Side-chain replacements in a minibinder against a DUF6880 family protein

A tryptophan, with its broad indole ring, is the most distinctive residue of the binding site on this target, a DUF6880 family protein from Sulfitobacter (the sequence may represent a single domain). Around it lies a largely nonpolar helical surface, bordered by a charged loop. The starting binder is a 65-residue minibinder that meets this surface with two helices.

Target sequence: MSKKTLNTANLAALGAERLAELLIEVSTGSADMKRRLRLELSHNLGPAELARDVRKRLVTIRRAKSYVGWRKRTALIKDLRTQSAMIIDKIAPDAPADAFDLLWEFLALAPSVMDRVDDSKGDVGAVFADALAEIGQIAARAPLDPIALAERTWEAVQGNTDGAFDGIITRMAPSLGDRGARTSEGADPKL

Starting binder: SSSEELQQFKKFLMKHMKKYKKLKKELEKSGSKKKKKKIKRKLKIQEEFIRVLMEVIKRMEKELQ

Modelled complex:
Amino acid sequence: MSKKTLNTANLAALGAERLAELLIEVSTGSADMKRRLRLELSHNLGPAELARDVRKRLVTIRRAKSYVGWRKRTALIKDLRTQSAMIIDKIAPDAPADAFDLLWEFLALAPSVMDRVDDSKGDVGAVFADALAEIGQIAARAPLDPIALAERTWEAVQGNTDGAFDGIITRMAPSLGDRGARTSEGADPKL
Amino acid sequence: SSSEELQQFKKFLMKHMKKYKKLKKELEKSGSKKKKKKIKRKLKIQEEFIRVLMEVIKRMEKELQ
Repeated sequence: MSKKTLNTANLAALGAERLAELLIEVSTGSADMKRRLRLELSHNLGPAELARDVRKRLVTIRRAKSYVGWRKRTALIKDLRTQSAMIIDKIAPDAPADAFDLLWEFLALAPSVMDRVDDSKGDVGAVFADALAEIGQIAARAPLDPIALAERTWEAVQGNTDGAFDGIITRMAPSLGDRGARTSEGADPKL
Repeated sequence: SSSEELQQFKKFLMKHMKKYKKLKKELEKSGSKKKKKKIKRKLKIQEEFIRVLMEVIKRMEKELQ
């Protein structure tokens, strides 16, 4: 393999100080690249600092009103996936309660985000579906208040216009204390 | 306290049982096939939530004995 090939091994051989200089140079003039680097620095400071920065970005995304044209749709998807990956992979291991709140707020972005984009191909919806698939295991690791969780779950069901909270009752049942709620199909309890 | 949580869950269950009864009455009165399908979907969701609440209350009562 050529030592000029753009890969992890060849870049790592440049050394940390040279890589930092290059990252500053290539991120100049790009708010997206600078934001991504700042998230990495926040992660290095710990899950609480990272959580603060992620929450700030979620608020910014929620408040945005301009339509996202096809040229900017890829950048939106990348930003959303960066935020969900930080919550799931970087915050949840050490701060699962914070990760749970953030991931819930992430899913709640769906109505405002979907109003701003043509998602006929389903690429934006898939971002929310992938995040939803992870929320149950994060909830299982978090010390959640059961009554607050029950109220929050019901609210999400009522506001689930875009499918971001599909199946949330089943996903939260173990954290509410009913691991068998969905699997008791042959014996329907009377109300 | 655990006793206060239990009472909050019981109150929450009662609220949802009332919602369920109201939806059942709406289904019986509905003449539209489209309306009936929508109400049946709401009933199924309400039934699932009520069942989960009942299981939580049962466990909390057992733990408080």

All structures and binding outcomes described here are computed, and none has been measured.

At the start, the binder's first helix lays Gln8, Phe9, Phe12 and His16 along a target strip running from Pro146 to Trp154. On its second helix, Ile45, Gln46 and Phe49 surround the target's Trp154, while Glu48, Val52, Val56 and Arg59 follow the stretch from Ile169 to Leu176. Each step alters the binder and is compared with the working design, the best one so far.

The first step, Y20R+E48M+E55G, makes predicted binding much weaker. Met48 still packs against the target's Ile169 and also reaches Leu191, but it cannot make the hydrogen bond that Glu48 made to Thr170. Position 20 has no stable contact either way, and Gly55 only grazes the target's Gly177. The lost bond and a helix-destabilizing glycine are both plausible causes, which this step cannot separate.

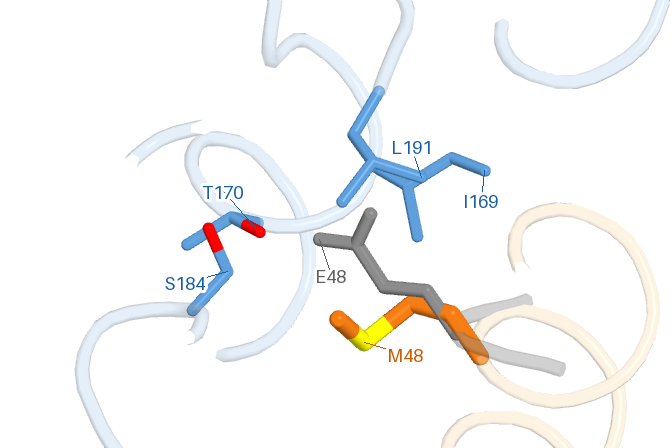
E48M near target Ile169, Thr170, Ser184 and Leu191, with the old side chain in gray, the new one in orange and target residues in blue. Dashes in these pictures mark polar contacts in a single prediction; the text counts only contacts that most of the models share.

With F9A, computed binding goes down sharply. The binder's Phe9 covered Pro146, Ile147 and Ala150 of the target, whereas alanine just brushes Ile147, and the binder shifts. A methyl group appears too small to seat the first helix on this nonpolar patch.

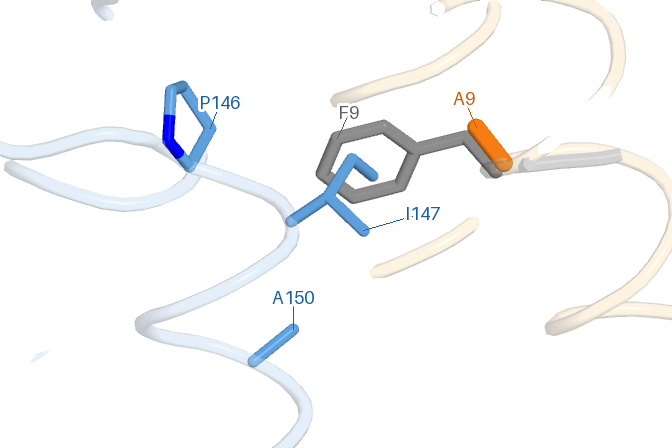
F9A beside target Pro146, Ile147 and Ala150.

The modelled interface deteriorates severely with V52A+E55Y. Val52 rested on the target's Ala173 and Leu176, but Ala52 keeps only a faint contact with Ile169, and Tyr55 scarcely reaches Leu191. The binder moves, and its Glu48 loses the hydrogen bond to the target's Thr170. Reduced packing at position 52 is a likely cause, although the tyrosine may contribute.

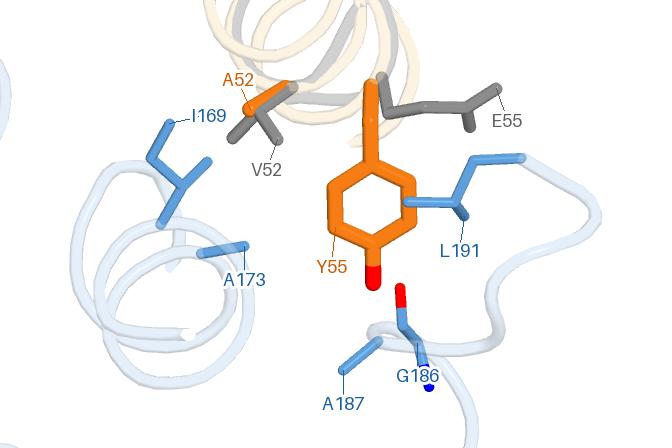
V52A+E55Y near target Ile169, Ala173 and Leu191, with the old binder superimposed on the new pose.

F49Q leaves predicted binding far weaker. The binder's Phe49 packed against the target's Ala150, Trp154 and Ile169, bridging both sides of the site. With glutamine there, no reliable binding arrangement emerges, which suggests that a polar amide cannot stand in for the ring in this hydrophobic setting.

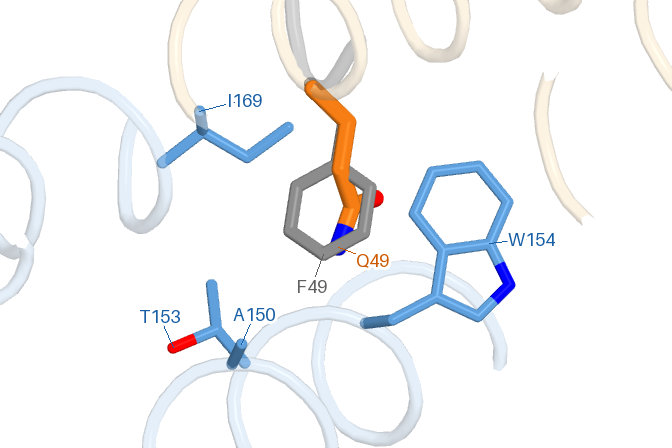
F49Q among target Ala150, Thr153, Trp154 and Ile169, with the variant superimposed on the earlier pose.

Computed binding goes up with I45N. Isoleucine lay against the target's Trp154, while asparagine packs on Val157. A compact polar group may suit this edge of the site, though the exchange of contacts does not by itself explain the gain. The variant becomes the working design.

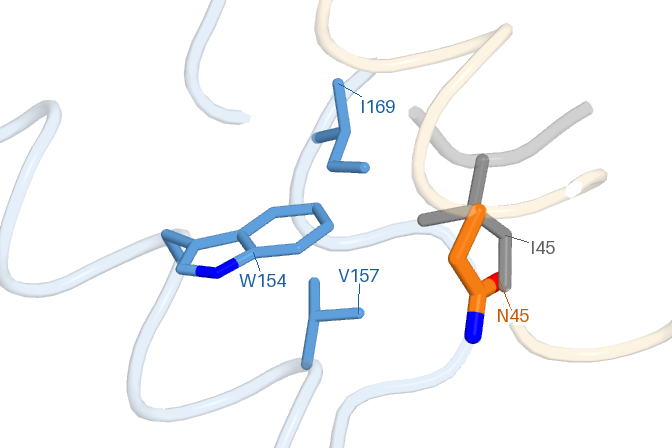
I45N beside target Trp154, Val157 and Ile169.

Under F12Y+F49Q, the modelled interface deteriorates greatly. Phe12 had packed on the target's Ala150 and Glu151, and Phe49 beside Trp154, but the variant cannot be placed with confidence. F49Q alone had the same effect earlier, so little can be learned about the tyrosine.

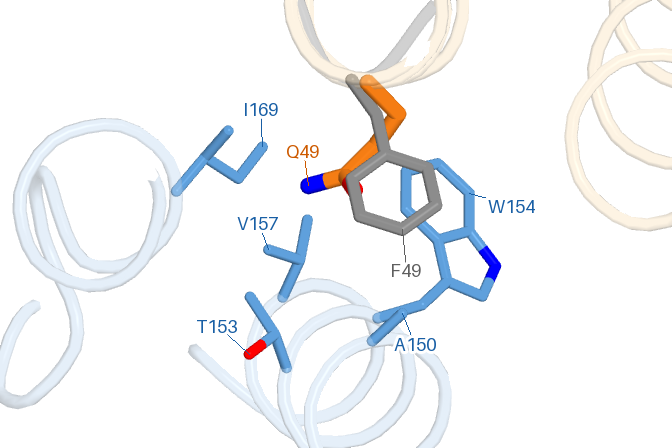
F49Q near target Ala150, Trp154, Val157 and Ile169, with the variant superimposed on the earlier pose.

Predicted binding is weaker after K19F+Q46F. Phe46 packs on the target's Trp154, as the glutamine did, and Phe19 loses the lysine's marginal contact with that ring. The binder's Arg59 gains a contact with the target's Arg179. The contacts offer no clear cause, but adding these aromatic rings together brings no benefit.

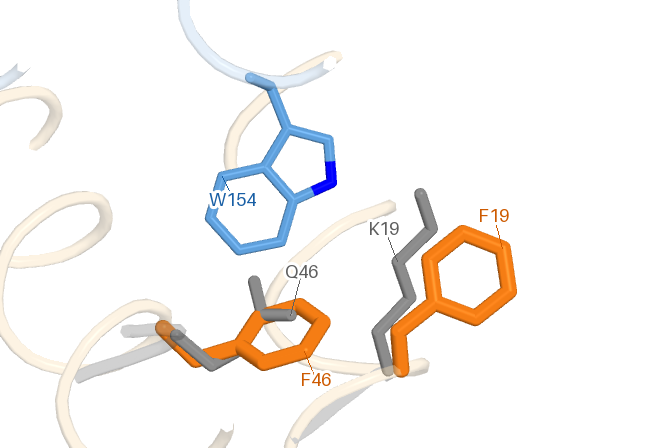
K19F+Q46F around target Trp154.

N45W sends computed binding down. The new tryptophan touches both Trp154 and Val157 of the target, where asparagine touched only Val157, so wider contact is not enough. Since asparagine outperforms both isoleucine and tryptophan, this position seems to prefer a small polar side chain to a larger hydrophobic one.

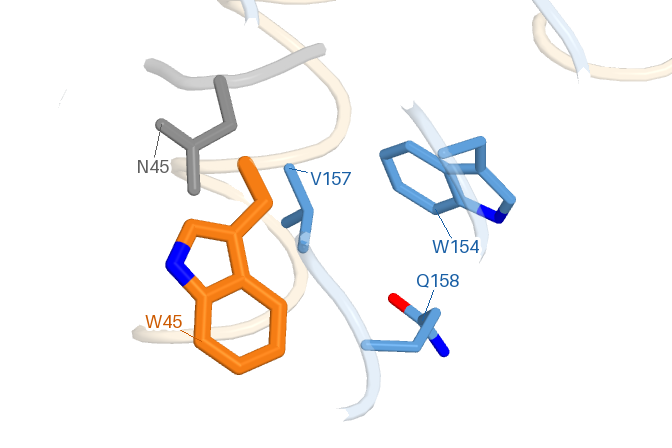
N45W beside target Trp154, Val157 and Gln158.

F49L+V52A causes a large deterioration of the modelled interface. Phe49 and Val52 together covered the target's Ala150, Trp154, Ile169 and Ala173, and with both made smaller the binder has no dependable position. Nonpolar character alone is apparently insufficient, although the loss cannot be assigned to either replacement.

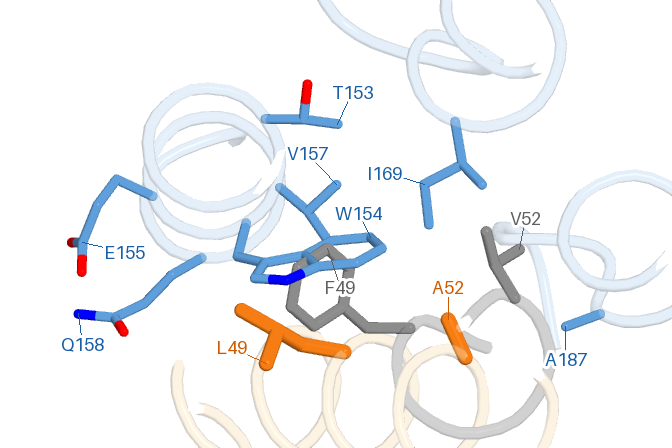
F49L+V52A with nearby target residues including Trp154, Val157 and Ile169.

With E63M, predicted binding is essentially unchanged. Neither side chain holds a contact with the target. Elsewhere, the binder's Phe9 and Met60 gain packing on the target's Gly177, and its Arg59 bonds to the backbone of Leu176, without net benefit. The working design keeps Glu63.

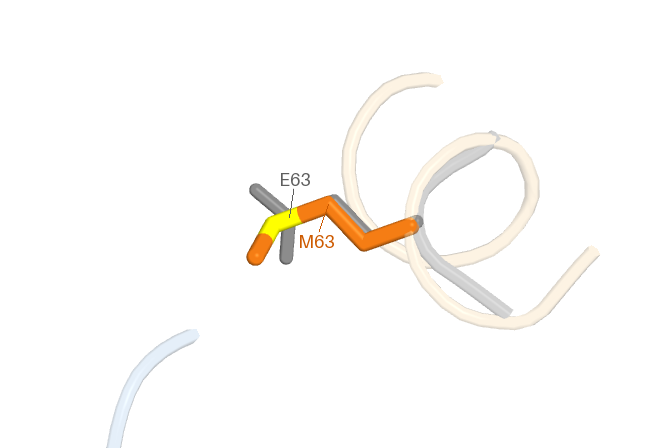
E63M, with the old binder superimposed on the new pose and no target residue close enough to be drawn.

Computed binding also holds level with M17K. The binder shifts, but neither methionine nor lysine engages the target steadily, which probably explains why a charge is tolerated here. The replacement is not retained.

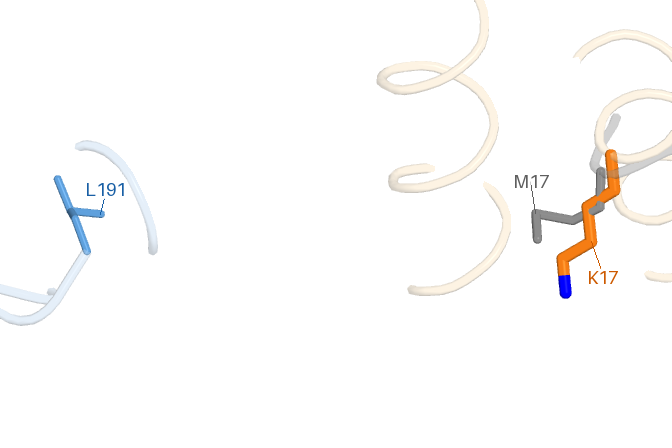
M17K with target Leu191.

Q46E+F49N makes predicted binding much weaker. Both original side chains packed on the target's Trp154, and the variant yields no trustworthy complex. The result agrees with the effect of glutamine at position 49, although the new negative charge at position 46 may add to the loss.

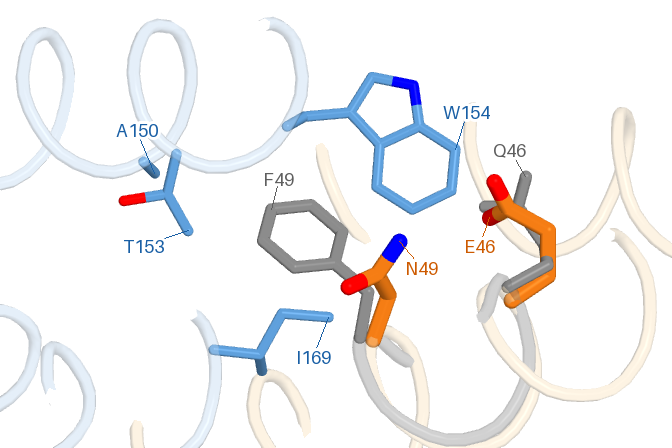
Q46E+F49N near target Ala150, Trp154 and Ile169, with the variant superimposed on the earlier pose.

The modelled interface neither improves nor deteriorates appreciably with E48Q. Like glutamate, glutamine packs on the target's Ile169 and hydrogen-bonds to Thr170. The negative charge therefore seems dispensable when these contacts survive. Glu48 stays in the working design.

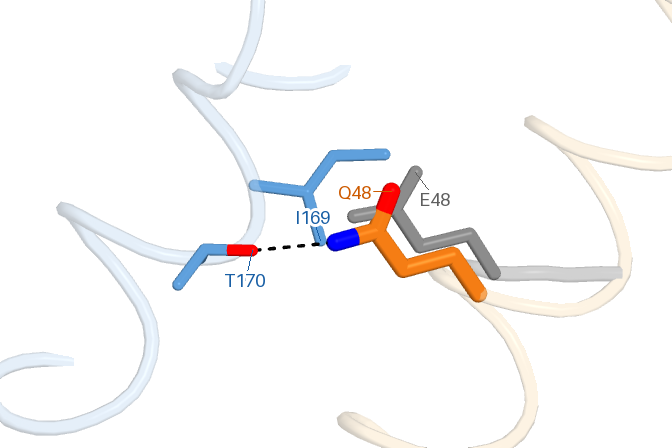
E48Q beside target Ile169 and Thr170.

Predicted binding is stronger with S2I+K19S. Ser2 had no lasting contact, whereas Ile2 packs on Arg179 in the target's loop, whose long side chain offers nonpolar surface as well as charge. Ser19 gives up the lysine's slight contact with Trp154. The new packing may account for the gain, but neither replacement is tested alone. Both are carried forward.

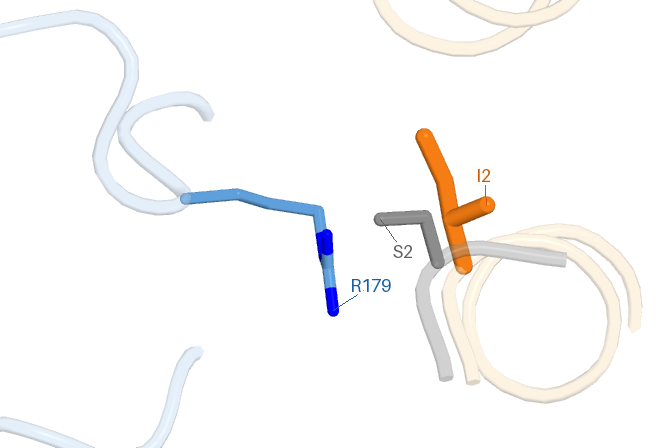
S2I beside target Arg179.

The modelled interface improves with F12M+V56A+M60R. Met12 keeps the phenylalanine's contact with the target's Ala150 but not with Glu151, and Ala56 only skims Leu176 and Gly177, on which valine packed. Met60 had no stable partner, while Arg60 hydrogen-bonds to the target backbone at Leu176, Gly177 and Asp178. Arginine is well suited to the carbonyl groups exposed where a helix ends.

In the same variant, the binder's Glu5, Val52 and Arg59 gain packing on the target's Pro146, Leu176 and Gly177, respectively. The smaller side chains may let the binder settle closer, but their share cannot be separated from that of the arginine. All three replacements enter the working design.

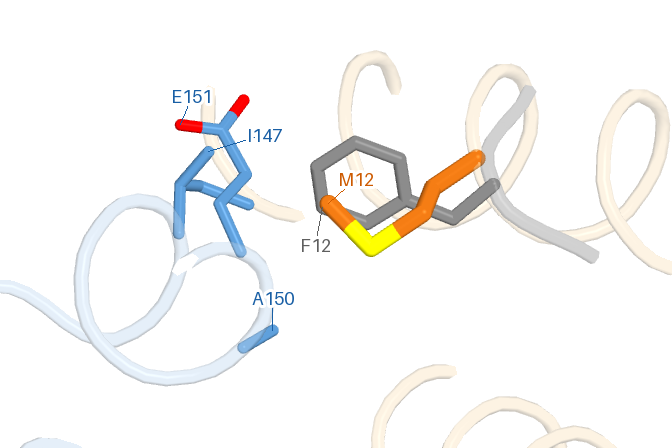
F12M beside target Ile147, Ala150 and Glu151.

Q8L leaves computed binding about where it was. Leucine packs on the target's Ile147 just as glutamine did, while the binder's Arg60 loses its bond to the backbone of Asp178. Greater hydrophobicity brings no evident advantage here, and Gln8 is kept.

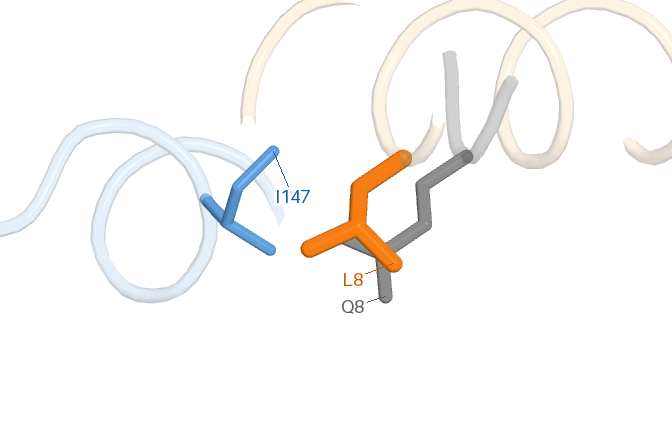
Q8L beside target Ile147.

The best design overall carries S2I+F12M+K19S+I45N+V56A+M60R. Its predicted binding is much stronger than that of the starting binder, and its interface is modelled with confidence. In this complex, the binder's Glu5 forms salt bridges with the target's Arg179 and Arg182, its Arg59 pairs with Asp178, and its Asn45 touches both Trp154 and Val157.

Final binder: SISEELQQFKKMLMKHMKSYKKLKKELEKSGSKKKKKKIKRKLKNQEEFIRVLMEAIKRREKELQ

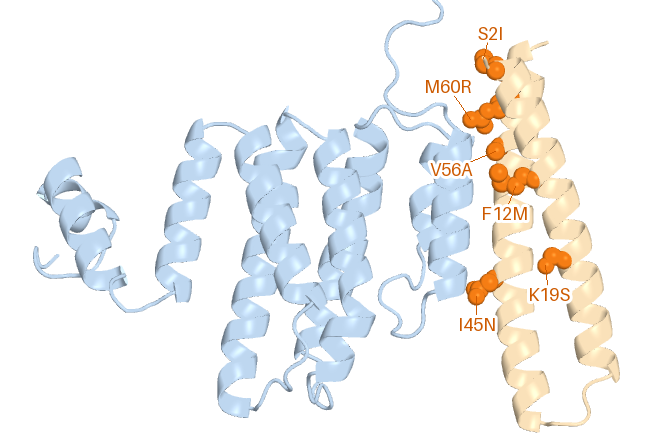
The whole final complex, with the target in pale blue, the binder in pale orange and side chains that differ from the start as orange spheres.

For this target, the predictions favor a hydrophobic center built on two binder phenylalanines: Phe49 against the target's Ala150, Trp154 and Ile169, and Phe9 against Pro146 and Ile147. Valine at binder position 52 appears to complete that center over Ala173 and Leu176, though it is only ever changed alongside another residue. At the edge, they favor a compact polar residue at position 45 and accept either glutamate or glutamine at 48, both able to bond with the target's Thr170.

Toward the target's loop, the favored design offers complementary charges at positions 5 and 59, a hydrophobic residue at 2 and an arginine at 60 that reaches the backbone, the last two supported only by combined replacements. The predictions argue against a polar residue at position 49, truncating Phe9, shrinking positions 49 and 52 together, and adding aromatic bulk beside the target's Trp154 at position 45 or at 19 and 46 jointly.